The target is an ABM domain-containing protein.

Target sequence: MSEVAVVALIVAKPGAEAKLLEQLEGIVGPTRSEEGALQYDLHRDLQEPRRFIFIERWASEAALAAHARSAHIDAYKRAAADWIESSEIRVASKVA

Starting minibinder: DLVEKIEDELRRIGRFKNISEIRDTVERVLRENGIKDMKIPTINLIPDEEDDDGLWYMAFVSFQYRDNGKFMFDLVIVKVRVEDPYLQ

Predicted complex (target, then binder):
């Protein structure tokens, strides 16, 4: 199974930055404990303070799929729904 | 739920000409379930395995929508066949 890289972008609604950040911080620990989680790092965009960025590495497609359906991600989605303006991911395979 | 309905429909069809057909299918399922405000920003195909009928791909479909004003987002991951994975 090939390693996959993920860049996830989540944008907070205006004024909801602190609330969203708290929720995002809360999923870091549980996610890093998942089988196949090789890297899971939360960042804040230097030019858009409402945008948060996850840089992730997963051991396999199956590991990423399990993460997406995990209890802690499901709980985060419900808890954070009112504070998110947009969210998207890019999935990539390592070239070099 | 909506993720499951999308997964089921993609599996039922199983074989797509290109990424646009996958996108159209996801949009159709969302519309059939009452979603009018949606975006599918990315669909990524990662080669999985090959058999006599061609190559299987793991399809990663990121999408977002509003349901009664509430922002919703999900990732669907499903194994499908794609005839022309580079044709958008």

Every structure and binding outcome here comes from computation, not from experiment.

In the starting binder, the first reference, Phe73 rests against the target's Tyr76, Lys77, Ile84 and Ser87, and Asp74 forms a salt bridge with target Lys77. Would F73I/D74L strengthen the binder's modelled grip?

No, it is predicted to weaken the grip. The variant cannot be placed on the target reliably, so its contacts are unknown. Losing an aromatic ring, a charge pair or both may be responsible.

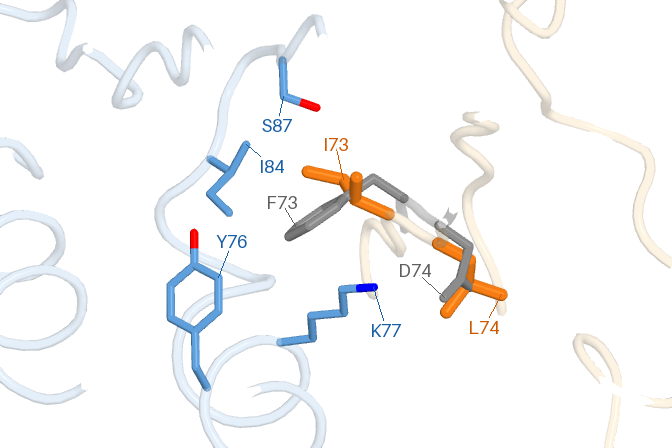
F73I/D74L, with old side chains in gray, new ones in orange, and target Tyr76, Lys77, Ile84 and Ser87 in blue. In every panel, a dashed line is a polar contact in that particular model; the text counts only contacts that most of the models share.

Ser62, on the binder's second strand, only grazes the target's Glu88 and Ile89. Does S62F compromise recognition of the target?

No, predicted recognition improves greatly, and this becomes the reference. Phe62 lies across target Ser87, Glu88 and Ile89, probably covering surface that serine leaves open. Binder Arg66 also gains hydrogen bonds to the backbone of target Ile84 and Glu85, and binder Lys70 pairs with target Asp82, although binder Glu7 loses its salt bridge to target Arg69.

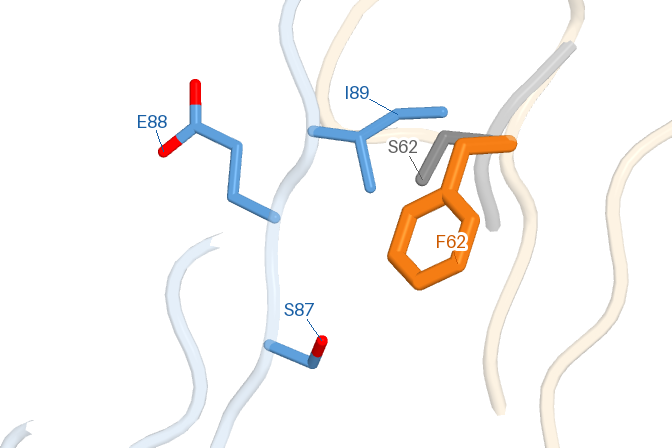
S62F beside target Ser87, Glu88 and Ile89.

Thr42, on the binder's first strand, hydrogen-bonds to target Arg90. What's T42N likely to do to binding?

Likely diminish it, the prediction says. Asn42 bonds to the backbone of target Ile89 and leans on Arg90, but binder Leu75 loses contact with Ile89. That lost nonpolar contact may explain the cost.

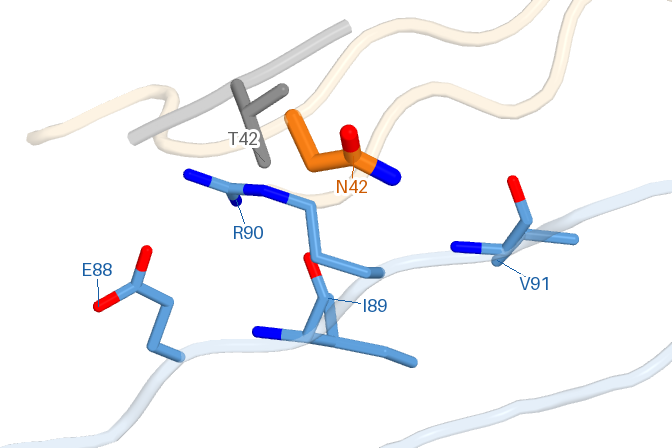
T42N with target Glu88, Ile89, Arg90 and Val91.

Phe60, on the binder's second strand, sits among target Glu61, Leu64 and Val91. Would ordering F60W give me a better binder than I have now?

No, an equivalent binder is expected, so the reference stays. Tryptophan keeps target Glu61 and Leu64 and trades Val91 for Ala65. The binder shifts, its Lys39 pairing with target Glu88 while its Asn44 releases Val91, so gains and losses plausibly cancel.

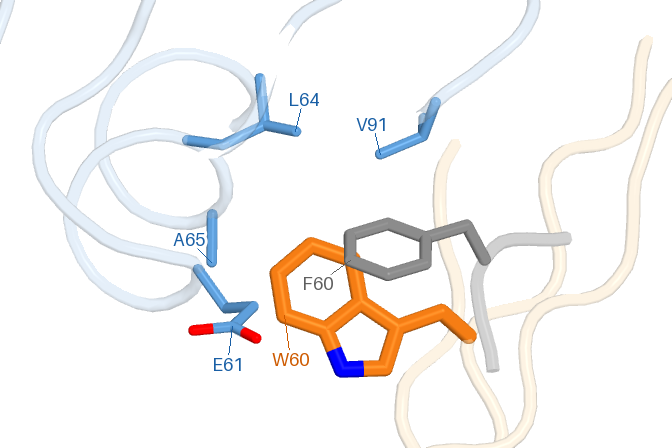
F60W among target Glu61, Leu64, Ala65 and Val91.

With binder Phe60 in that same patch and binder Asp74 paired with target Lys77, would F60V/D74S strengthen the grip?

No, the computed grip is far weaker. Val60 hardly reaches target Val91, Ser74 offers Lys77 a hydrogen bond in place of the salt bridge, and binder Asn44 loses its bond to the Val91 backbone. Either shorter side chain could contribute.

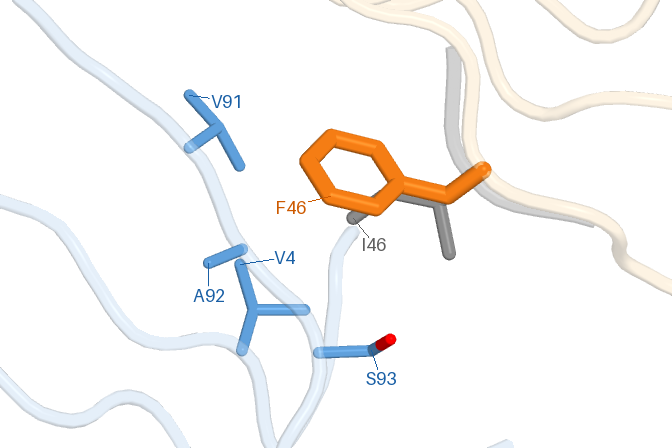
I46F, with the variant laid onto the earlier design's pose, near target Val4, Val91, Ala92 and Ser93.

That question runs one round ahead of the order in which the variants are tried. Just before it comes a round at binder Ile46, which touches target Ala92, and binder Phe71, which contacts target Ala81, Ile84, Ser86 and Ser87 and shares a backbone hydrogen bond with Ala81. Does I46F/F71G compromise recognition?

Yes, predicted recognition is severely compromised, and no dependable bound arrangement emerges. Glycine removes a well-seated ring and may loosen the third strand, but added bulk at position 46 could also matter. The reference survives both rounds.

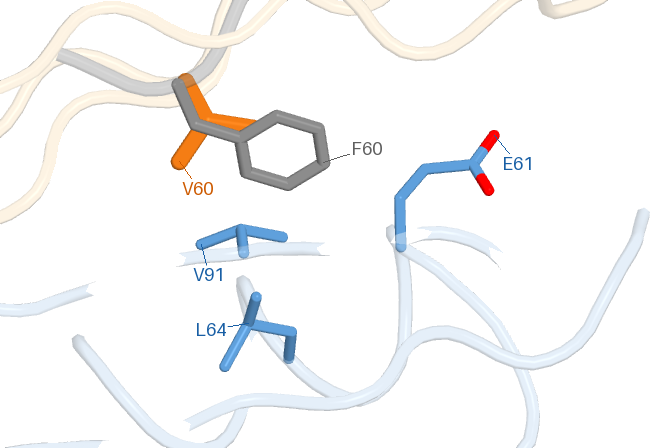
F60V near target Glu61, Leu64 and Val91.

Ile77, on the binder's third strand, nestles against Leu64 and Ala65 of a target helix. What's I77Y likely to do to binding?

Likely diminish it sharply, as modelled. Tyrosine meets target Glu61, Ala62 and Ala65 but leaves Leu64, while binder Asn44 and Met58 lose target Val91 and Glu61, respectively. The ring seems too bulky to fit without disturbing its neighbours.

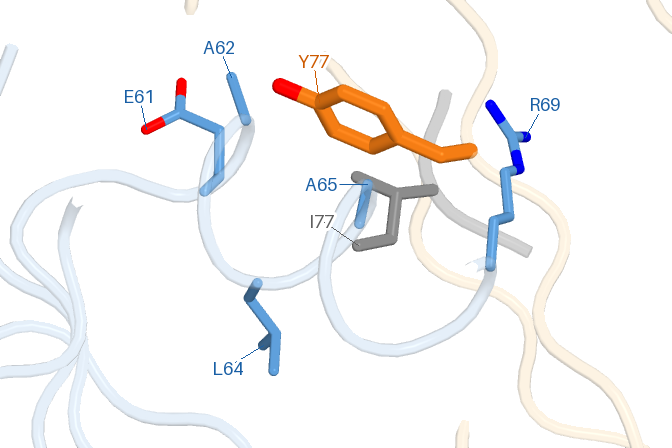
I77Y with target Glu61, Ala62, Leu64, Ala65 and Arg69.

Pro41, in a binder loop, brushes target Ser87 and Glu88. Would ordering P41H give me a better binder?

No, a far worse one is predicted. Histidine settles against target Glu88, while binder Phe62 loses Ser87 and Glu88 and binder Arg66 loses its bond to target Ile84. Histidine may compete with Phe62 for space, or the loop may need proline's rigidity.

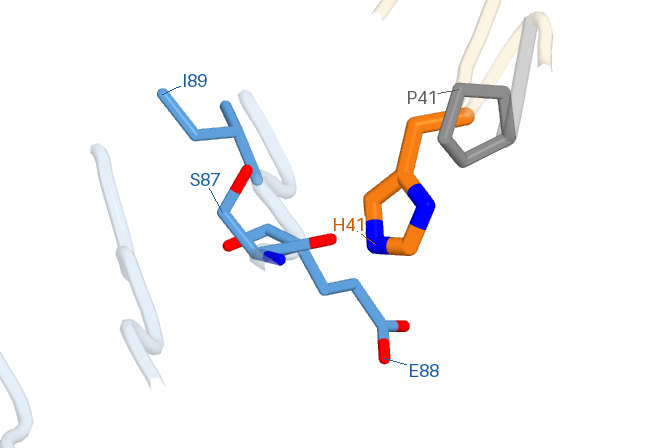
P41H beside target Ser87, Glu88 and Ile89.

The reference still has Ile77 against target Leu64 and Ala65. Would I77W strengthen the grip?

No, the predicted grip weakens greatly. Like tyrosine, tryptophan touches target Glu61, Ala62 and Ala65 while missing Leu64, and binder Asn44 and Met58 again lose contacts. The repetition suggests that this spot has little room for large rings.

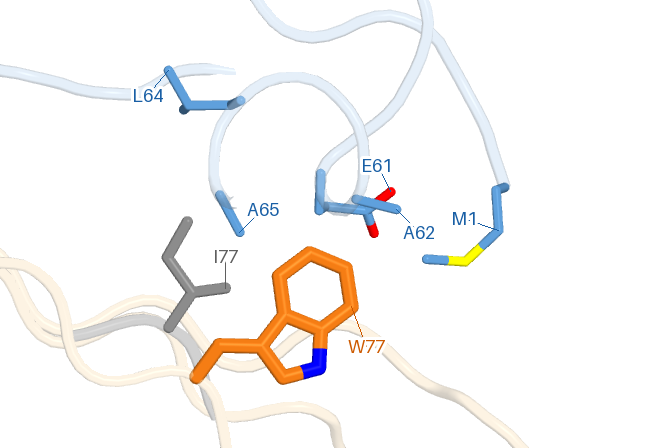
I77W with target Glu61, Ala62, Leu64 and Ala65.

Binder Phe60 spans target Glu61, Leu64 and Val91. Does F60I compromise recognition?

Yes, modelled recognition suffers. Isoleucine retains only Glu61, the binder shifts, and its Phe62 slips off target Ser87 and Glu88. Taken with the tryptophan and valine rounds, this suggests that position 60 needs an aromatic ring's reach to meet target Leu64.

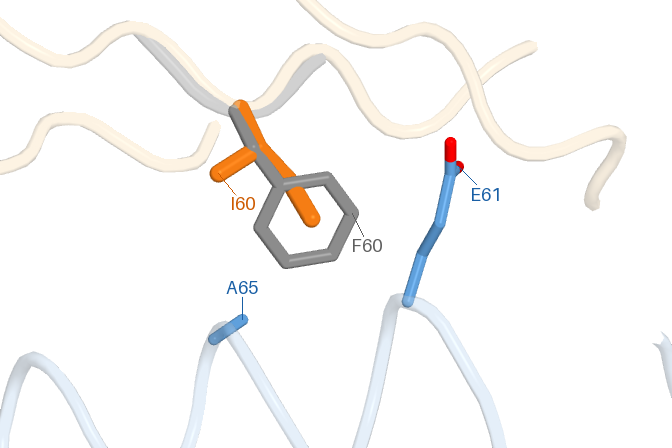
F60I, with the old binder laid onto the new pose, near target Glu61 and Ala65.

Binder Ile46 contacts target Ala92, and binder Gln64 skims target Ser87. What's I46L/Q64S likely to do to binding?

Likely enhance it, by prediction, and both replacements join the reference. Leu46 lightly meets target Ser2, Val4 and Ser93, and Ser64 stays marginal at Ser87. Binder Asp48 no longer sits near target Glu61, which may ease repulsion between the acids, though neither replacement can be credited alone.

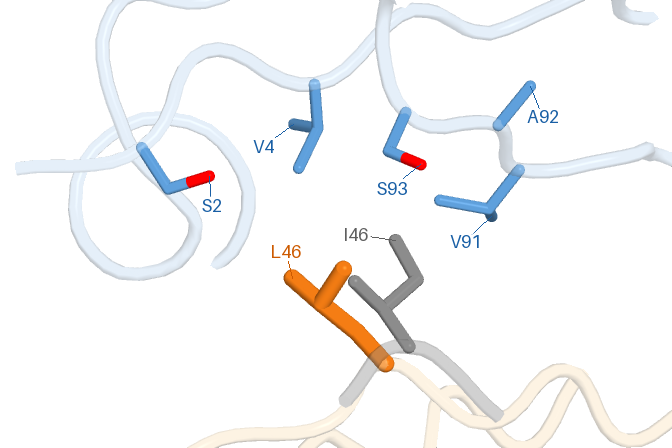
I46L among target Ser2, Val4, Val91, Ala92 and Ser93.

Binder Asn44 lies against target Val91 and hydrogen-bonds to its backbone. Would ordering N44S give me a better binder?

No, the computed result is an equivalent binder, and Asn44 stays. Serine scarcely contacts Val91, so the asparagine's hydrogen bond appears dispensable.

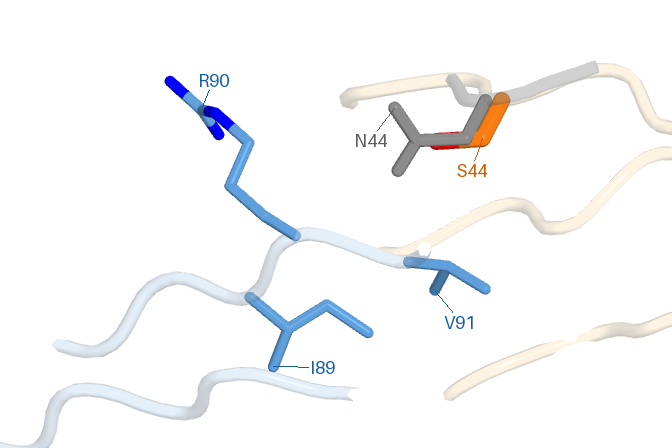
N44S beside target Ile89, Arg90 and Val91.

Binder Phe62 covers target Ser87 through Ile89, and binder Phe71 covers target Ile84 through Ser87. Would F62V/F71Y strengthen the grip?

No, a much weaker grip is expected. Tyr71 keeps the old ring's contacts and adds hydrogen bonding to target Ser87, but Val62 reaches only target Ile89, which binder Leu75 now misses. Given the S62F round, losing Phe62 is the likelier cause, although tyrosine is not tested alone.

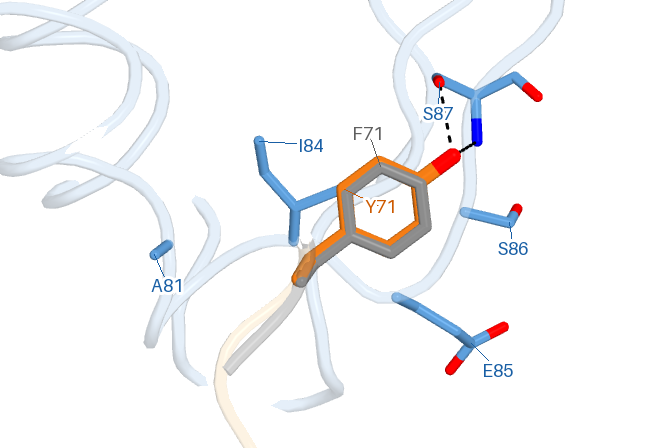
F71Y with target Ala81, Ile84, Glu85, Ser86 and Ser87.

Binder Leu46 sits at the fringe of target Ser2, Val4 and Ser93, while binder Phe71 covers target Ile84 through Ser87 and bonds backbone to backbone with Ala81. Does L46K/F71V compromise recognition?

Yes, recognition is predicted to suffer. Lys46 gains hydrogen bonding to target Ser2 and a salt bridge with Glu61, yet Val71 keeps only target Ile84 and Glu85 and loses the Ala81 bond. The losses at position 71 may outweigh the new polar contacts, but the effects are not separated.

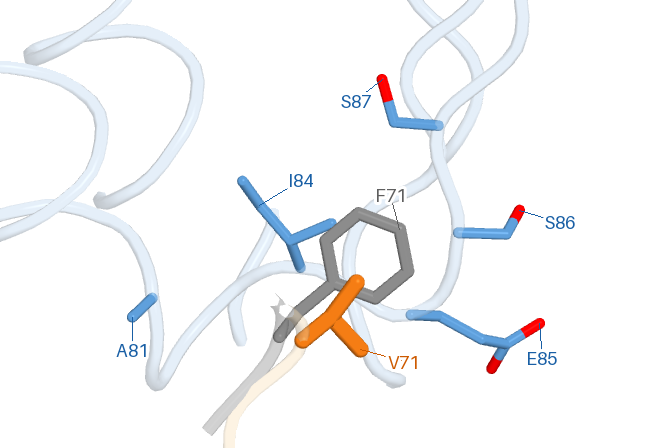
F71V with target Ala81, Ile84, Glu85, Ser86 and Ser87.

Val3, on the binder's first helix, just reaches target Arg69, and Val76, on its third strand, has no lasting target contact. What's V3Y/V76A likely to do to binding?

Likely enhance it, as computed, and this variant becomes the reference. Tyr3 lies against Arg69, and Ala76 grazes it. Binder Glu7 regains its salt bridge to that arginine, and binder Glu49 hydrogen-bonds to target Ser2. Aromatic rings suit arginine's flat, charged group, and alanine may make room, so either replacement could help.

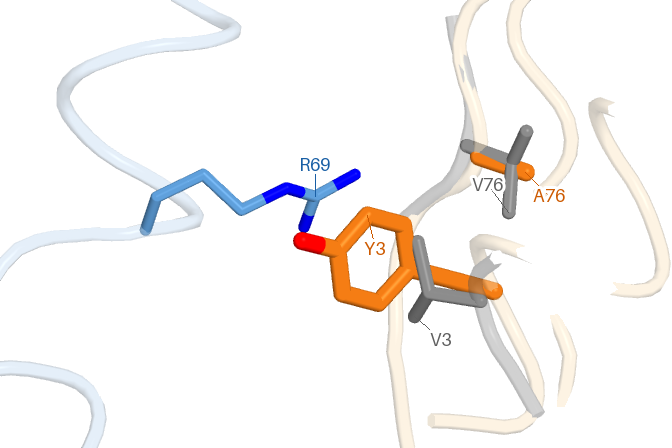
V3Y/V76A around target Arg69.

Binder Leu46 faintly contacts target Val4 and Ser93, and binder Met58 rests on target Glu61. Would ordering L46E/M58F give me a better binder?

No, an equivalent one is predicted, so the reference stands. Phe58 keeps the Glu61 contact. Glu46 hydrogen-bonds to target Ser2 as binder Glu49 lets go of it, and brings a negative charge near Glu61. These exchanges appear to balance.

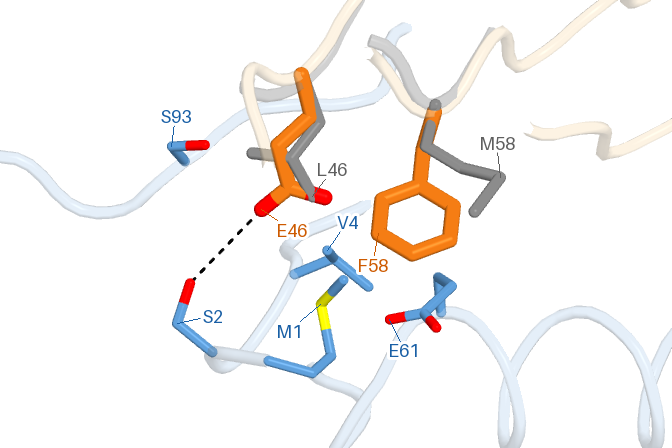
L46E/M58F near target Met1, Ser2, Val4, Glu61 and Ser93.

Which design comes out best overall? It carries V3Y/I46L/S62F/Q64S/V76A and is predicted to bind far better than the start, with a confidently modelled interface.

Final sequence: DLYEKIEDELRRIGRFKNISEIRDTVERVLRENGIKDMKIPTINLLPDEEDDDGLWYMAFVFFSYRDNGKFMFDLAIVKVRVEDPYLQ

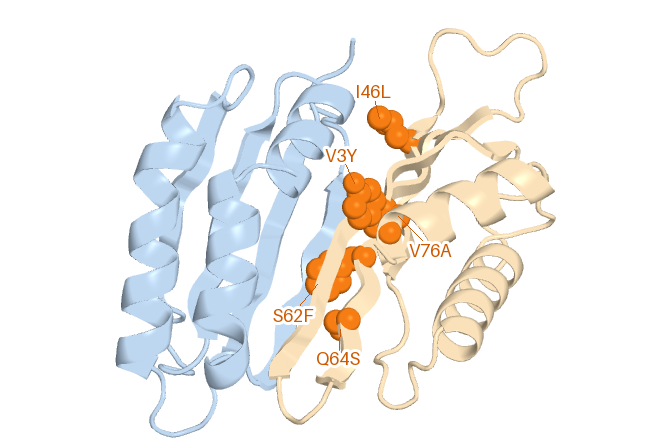
The whole final complex, with the target pale blue, the binder pale orange, and side chains that differ from the start as orange spheres.

What does this target want from a binder?

The predictions favor aromatic rings along the target's Ile84 to Ile89 stretch, most clearly binder Phe62 and probably Phe71. Around target Leu64, they favor phenylalanine or tryptophan at binder position 60 and the more compact isoleucine at 77. Target Arg69 is met by binder Tyr3, Glu7 and Asp74, and target Lys77 by binder Phe73 and Asp74, though none of these is tested alone. Binder positions 44, 46 and 58 appear more forgiving.

The predictions disfavor shrinking the binder's interface phenylalanines, placing a large ring at 77, and swapping Pro41 for histidine or Thr42 for asparagine. In these models, added hydrogen bonds and salt bridges do not rescue variants that give up a well-seated ring.